# Fitting a minibinder to 7,8-dihydroneopterin aldolase

A tryptophan on a β-strand is the landmark of this site on 7,8-dihydroneopterin aldolase, from an unclassified Armatimonadota bacterium. Around it lie a tyrosine, a histidine, a short acidic helix and a proline-rich loop. An 84-residue minibinder meets this surface with its first and third helices. Every structure here is computed, and every gain, loss or tie is an estimate rather than a measurement.

Target sequence: MATYNVTVTGLEFYGHHGVSAAEREVGHWFAVDLDLLVVGNGPLTDELTDTVDYGAAARVAHEIGTSTSYRLVERLAQHMGEAVLAQFDLVQAVEITLDKLAPPVSVPVRSTGVRLVVTRTVE

Starting binder: SRAGNPKYVELLELYDYIKELFRLQVPNAPASAGIQKVYDEANAELDDFMANVDLDDPDAVSKLGAIGSKYFKRLYPEIRKAWQ

Predicted structure:
Amino acid sequence: MATYNVTVTGLEFYGHHGVSAAEREVGHWFAVDLDLLVVGNGPLTDELTDTVDYGAAARVAHEIGTSTSYRLVERLAQHMGEAVLAQFDLVQAVEITLDKLAPPVSVPVRSTGVRLVVTRTVE
Amino acid sequence: SRAGNPKYVELLELYDYIKELFRLQVPNAPASAGIQKVYDEANAELDDFMANVDLDDPDAVSKLGAIGSKYFKRLYPEIRKAWQ
């Protein structure tokens, strides 16, 4: 078996997350990166069933980002990580980097966000 | 009077917040015709909505929010271009 990372980079979605009710009503653009720690035979066998489909992982994160409404981006990222682990048995941990693009802050920033890791704790 | 109507107060609070979000979403990026066009169109449509809103419409708040969303979706691509 091999240990490797499957990645999704720059997945953008329009989501309705934020502390204020007005922010959740209107929404913002977000970007998410996923870094999936995989233990599997895909690199050795060249079989689709021996790895993680990064398109499917991206779709999980996108669906959650567009179908939920959270106050905290940390909570959104946690949900995405939990969903990836639940759907892809070969993933041992997922690092989520989740950014709000052009955020509504009074100082000039391009984005604000979080980076968190959700780890499988059971075999 | 509209000023005393609870629904109008709610709409005005959301309208004011949408305007504030527009102001806060332009960091120190260079001014551009694209950003200005989105702002001008957004302000015109928001102001027209507030002038003509039916306060008995149960969807008035979501309609105002949708106007905000439409223009915020357009705004970020223009900001990203201006950062180049």

All mutations are in the binder, and each candidate is built on the running best and compared with it.

## 1. Y76→S

Y76→S leaves computed binding about level, and the starting design stays the running best. The tyrosine on helix 3 lies against target W29, L101 and A102, whereas serine only grazes W29 and A102. Binder P77 and R80 pick up contacts with W29 and L101, which may make up for the missing ring.

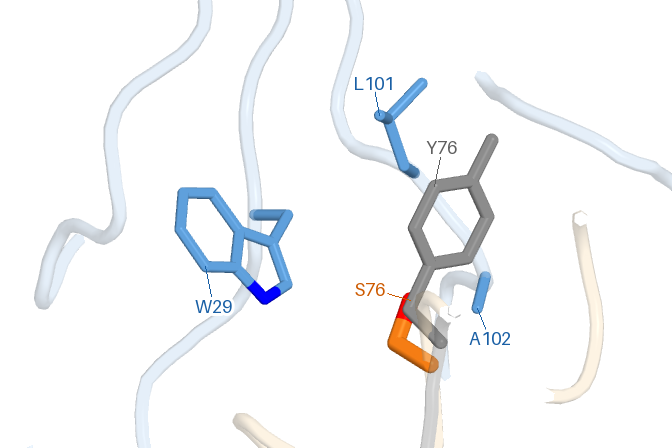
Y76→S beside target W29, L101 and A102, with the old side chain gray, the new one orange and target residues blue. Dashes in these pictures mark polar contacts in a single prediction; the text counts only contacts that most of the models share.

## 2. Q25→R

With Q25→R, the candidate is about as likely to bind, by the model. On helix 1, the glutamine rests against target A102. Arginine reaches P103 as well and hydrogen-bonds to target H28 and the A102 backbone, while binder L21 loses H28. The extra bonds bring no net benefit, and glutamine stays.

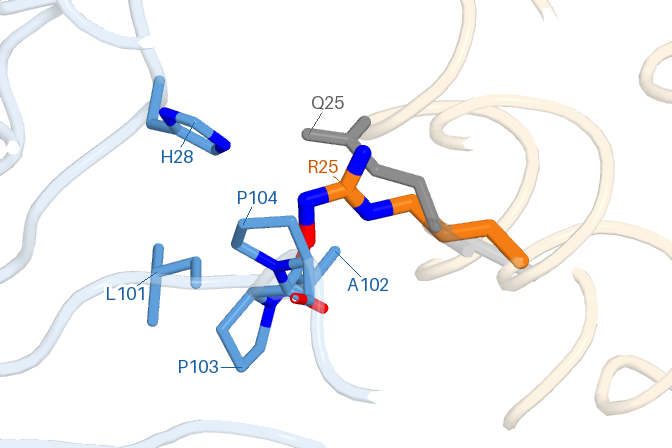
Q25→R with target H28 and L101 through P104.

## 3. S62→D + K73→G

Computed binding goes down with S62→D + K73→G, and the pair is dropped. The aspartate puts a negative charge near target E25, which serine hardly reached. Glycine keeps the backbone hydrogen bond to target W29 but gives up the lysine's packing on Y14, and it tends to destabilize helices. Either mutation could be responsible.

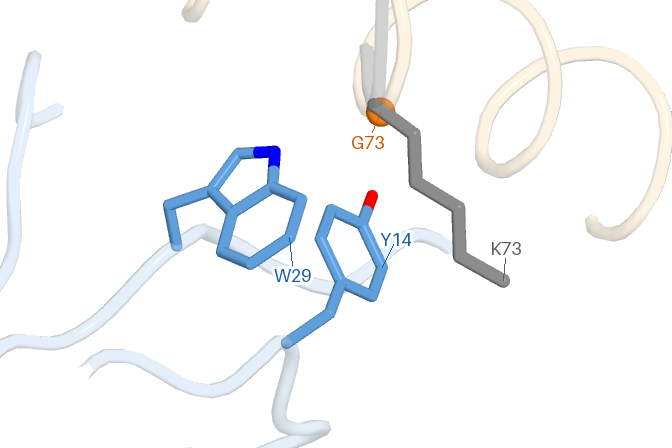
K73→G beside target Y14 and W29.

## 4. A31→E

A31→E is superior by the score and becomes the running best. Neither side chain at this loop position makes lasting contact with the target, so any effect is presumably indirect. Elsewhere, binder Y17 gains target P104, binder N28 bonds to the V109 backbone, and binder F72 trades Y14 for A102. These shifts offer no clear explanation.

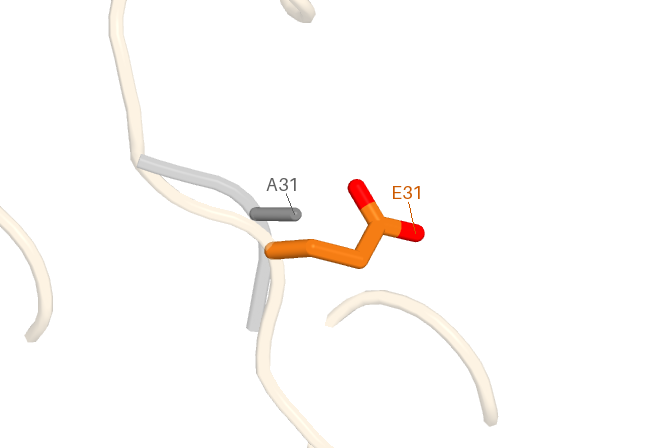
A31→E, with no target residue near enough to draw.

## 5. L14→R + F72→T

L14→R + F72→T is expected to be a stronger binder, and both mutations are carried forward. Arginine keeps the leucine's contact with target A22 and replaces packing on E25 with a salt bridge, a natural match for that acidic helix. At binder position 72, phenylalanine lies on target H28 and A102, while the smaller threonine sits against Y14. Binder Q25 also gains target H28 and P104. The credit cannot be divided between the mutations.

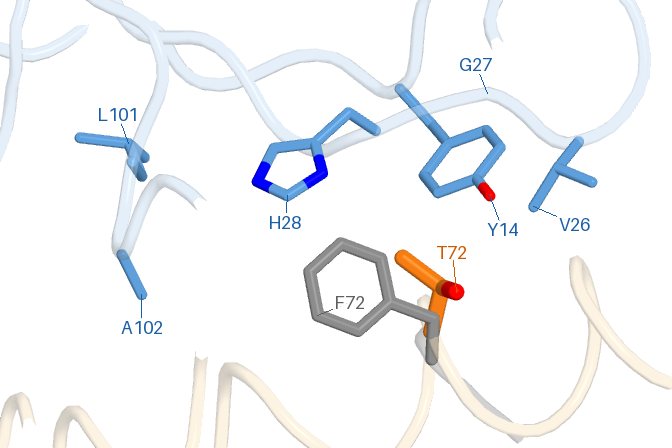
F72→T among target Y14, V26, G27, H28, L101 and A102.

## 6. Q25→S

Q25→S makes the candidate far less likely to bind, by the model, and is discarded. Serine hydrogen-bonds to the backbone of target A102 but loses the glutamine's packing on H28 and P104. Binder N28 and I79 also lose their hold on A102. Since arginine was tolerated earlier, this position may need a long side chain to support the contact with the target loop.

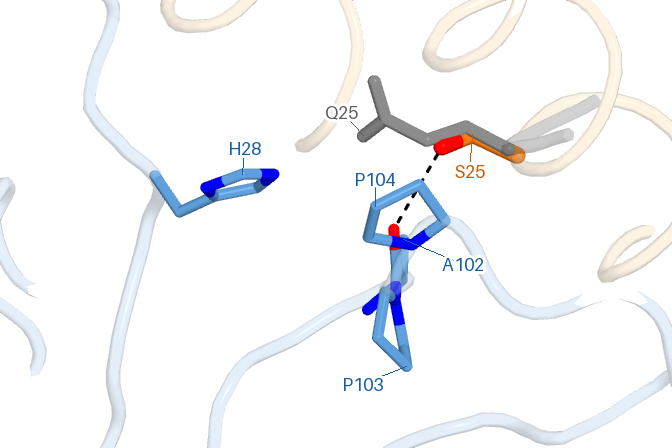
Q25→S near target H28, A102, P103 and P104.

## 7. L24→W

Computed binding drops sharply with L24→W, so leucine stays. Leucine sits on target P104, whereas tryptophan lies farther along the loop, on V105 and S106. Neighbouring binder Q25 comes off target H28 and P104 too. The bulky indole may shift how helix 1 meets the loop.

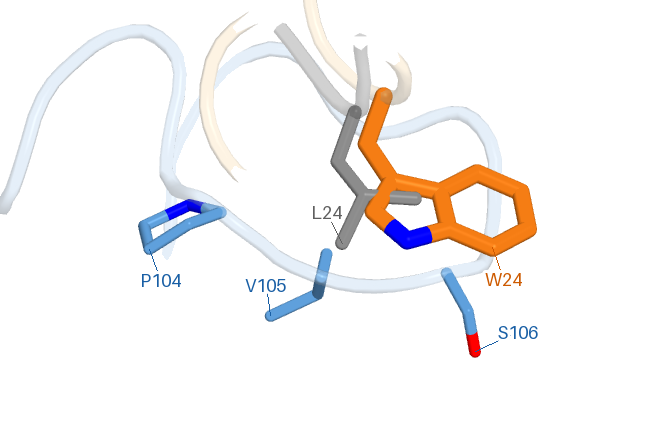
L24→W alongside target P104, V105 and S106.

## 8. T72→D

The model rates T72→D more likely to bind, making it the running best. Aspartate keeps the threonine's packing on target Y14 and adds hydrogen bonds to both Y14 and H28. These rings carry polar groups that can donate to a carboxylate, which probably explains the gain. It comes even though binder Q25 loses its packing on target H28 and P104, so those contacts alone cannot account for the serine result in candidate 6.

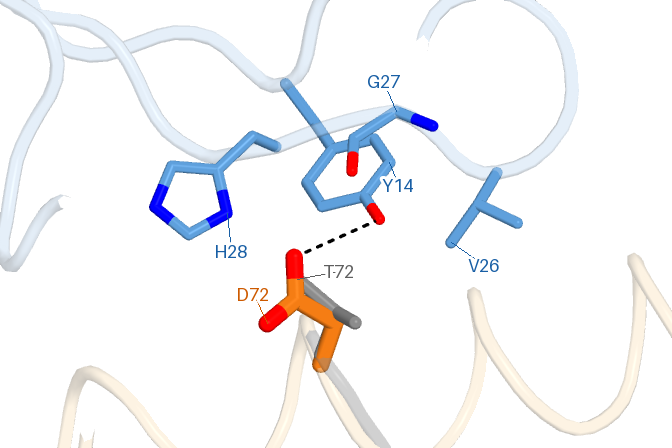
T72→D with target Y14, V26, G27 and H28.

## 9. K73→D + Y76→F

K73→D + Y76→F is far inferior by the score and is set aside. In the running best, the lysine lies across target Y14 and W29, and the tyrosine covers W29, L101 and A102. The model cannot place the mutant reliably, so there are no new contacts to read. Chemically, aspartate swaps a long, positive side chain suited to aromatic faces for a short, negative one, while phenylalanine removes only a hydroxyl.

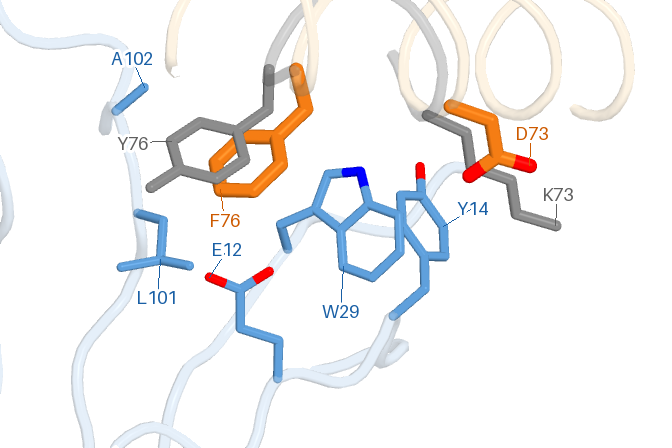
K73→D + Y76→F laid onto the earlier design's pose, with target E12, Y14, W29, L101 and A102.

## 10. N5→D

N5→D makes no real difference to computed binding and is not kept. This loop position near the binder's N-terminus has no persistent target contact with either side chain, so the added charge has no evident partner.

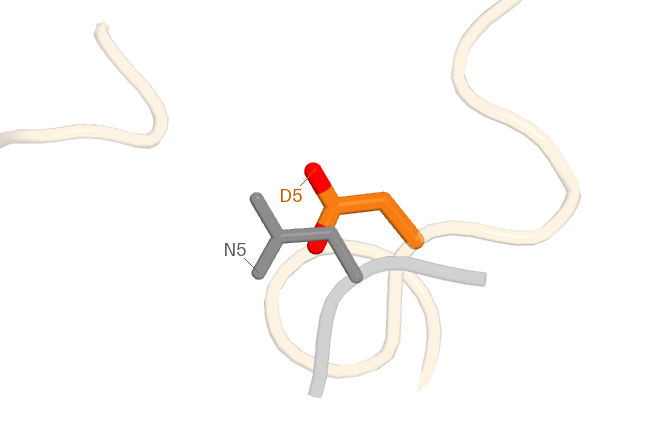
N5→D, with no target residue within drawing range.

## 11. V61→S + D72→E

The prediction for V61→S + D72→E is a weaker binder, so the running best stands. Valine and serine both just brush target E25. Glutamate packs on target Y14 and H28 and still bonds to H28, but the hydrogen bond to Y14 is gone. Its extra methylene may spoil the geometry, though the serine could also contribute.

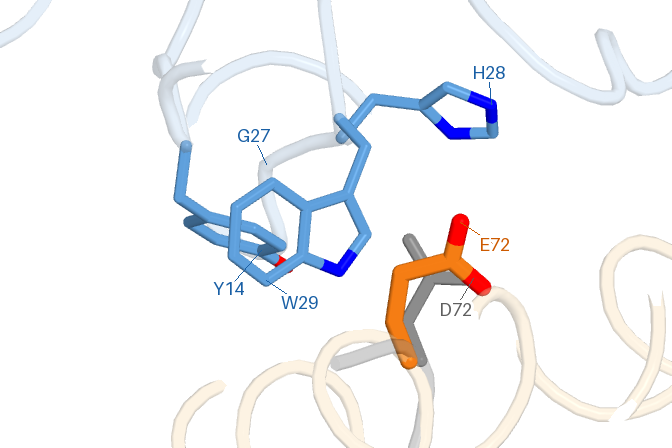
D72→E beside target Y14, G27, H28 and W29.

## 12. D72→V + K73→I

D72→V + K73→I lowers computed binding and is not adopted. Valine still touches target Y14 but cannot hydrogen-bond to it or to H28. Isoleucine retains Y14 and the backbone bond to W29, yet no longer lies against the tryptophan. Both losses are plausible causes, and this pair does not separate them.

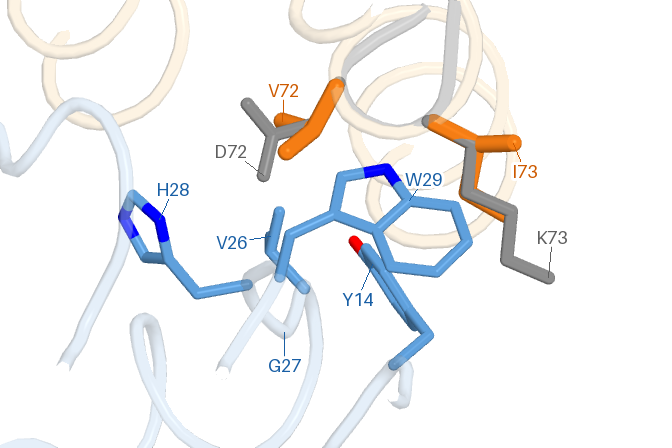
D72→V + K73→I with target Y14 and V26 through W29.

## 13. W83→R

By the score, W83→R ties with the running best, which is retained. The tryptophan touches target A102 and R110. Arginine keeps only R110 and brings like charges together, with no apparent penalty. Perhaps this end of helix 3 is exposed enough for water to screen them.

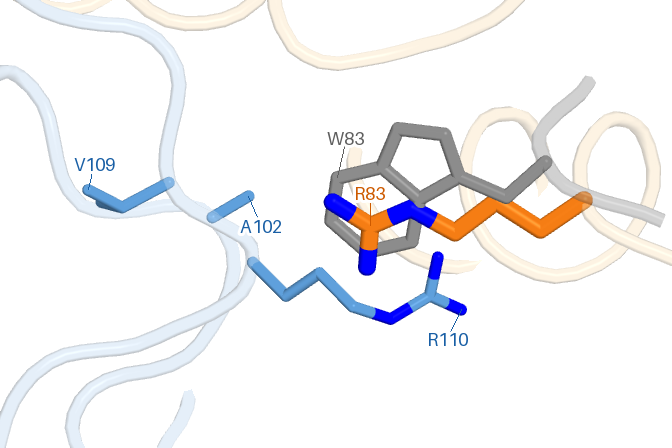
W83→R near target A102, V109 and R110.

## 14. Y76→F

Y76→F alone is expected to bind about as well, and tyrosine stays. Phenylalanine covers the same target residues, W29, L101 and A102, so the hydroxyl appears dispensable. This points to K73→D as the main liability in candidate 9, although the two mutations could interact.

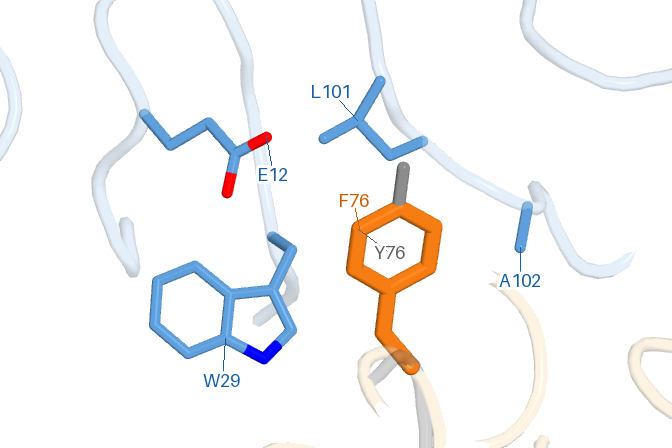
Y76→F with target E12, W29, L101 and A102.

## 15. I18→V

Computed binding holds steady with I18→V, which is not carried forward. Isoleucine packs against target V26, and the shorter valine scarcely reaches it. That contact seems to matter little, possibly because binder Y17 also covers V26.

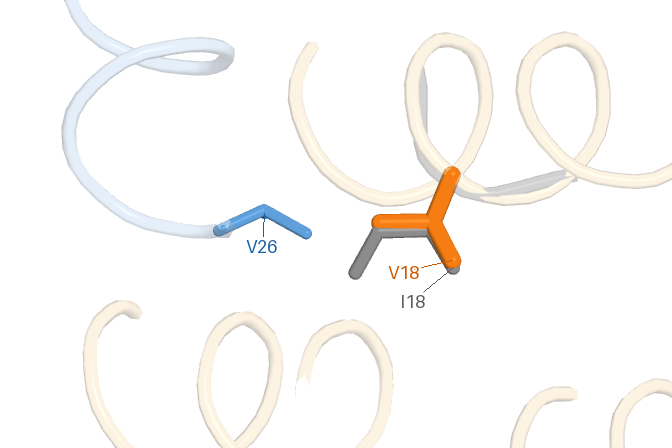
I18→V next to target V26.

## 16. L24→Y

L24→Y is neither more nor less likely to bind, by the model, so leucine remains. Tyrosine extends to target V105 and S106, as tryptophan did, but also keeps the leucine's contact with P104. Staying on that proline may matter more than covering extra loop, though the two aromatics were tried in slightly different backgrounds.

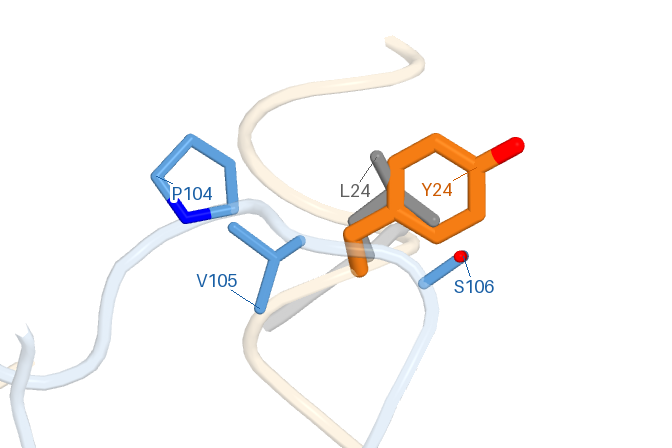
L24→Y alongside target P104, V105 and S106.

## 17. Y76→E

Y76→E is inferior by the score and is rejected. Glutamate touches target W29, L101 and A102 just as tyrosine does, while binder D72 loses its packing on Y14. Because phenylalanine and, earlier, serine were tolerated, the likely cost is a negative charge against a nonpolar patch near target E12, rather than the missing ring.

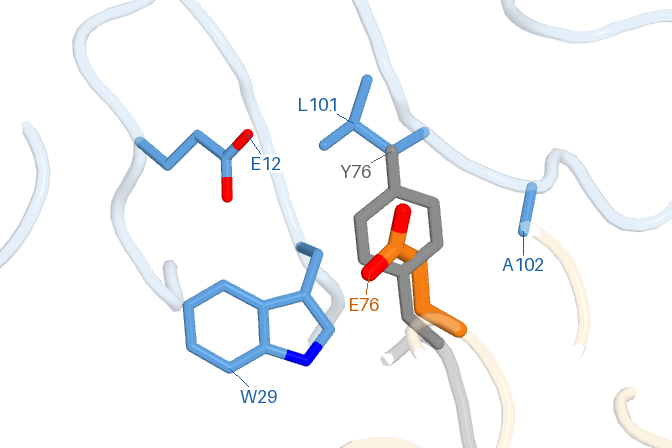
Y76→E with target E12, W29, L101 and A102.

## The final design

Candidate 8 is the best overall, differing from the start by L14→R + A31→E + F72→D. It is expected to be a far stronger binder than the starting design, and its interface is modelled with confidence.

Final binder: SRAGNPKYVELLERYDYIKELFRLQVPNAPESAGIQKVYDEANAELDDFMANVDLDDPDAVSKLGAIGSKYDKRLYPEIRKAWQ

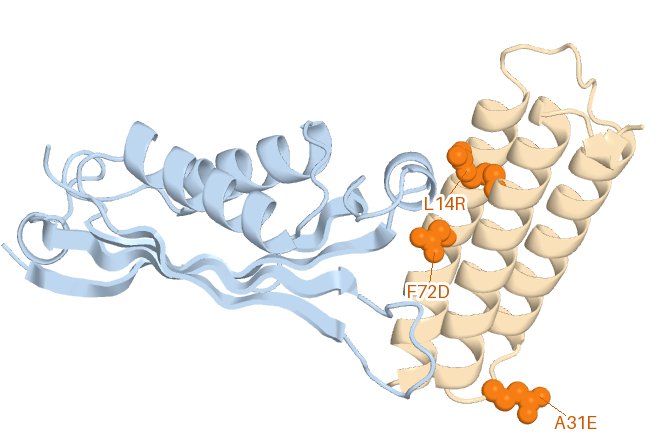
The whole final complex, with the target pale blue, the binder pale orange and the side chains that differ from the start as orange spheres.

## What this target wants

On helix 3, the predictions favor aspartate at binder position 72, hydrogen-bonded to target Y14 and H28, and lysine at 73, lying across Y14 and W29. Every candidate that replaces this lysine fares worse, though each carries a second mutation. Position 76 takes an uncharged side chain against target W29, L101 and A102. Binder S69 bonds to the target's V26 backbone and binder R80 pairs with E12, but neither was varied.

On helix 1, they favor arginine at 14 facing target E25, a gain seen only alongside F72→T. Position 24 suits leucine or tyrosine on target P104, and 25 a long polar side chain, although the final Q25 has no steady contact. Glutamate at loop position 31 helps for unclear reasons, while positions 5, 18 and 83 tolerate the substitutions tried.

The predictions argue against tryptophan at 24, serine at 25 and glutamate at 76. Aspartate at 73 is probably best avoided too, as is, more tentatively, an acidic side chain near target E25.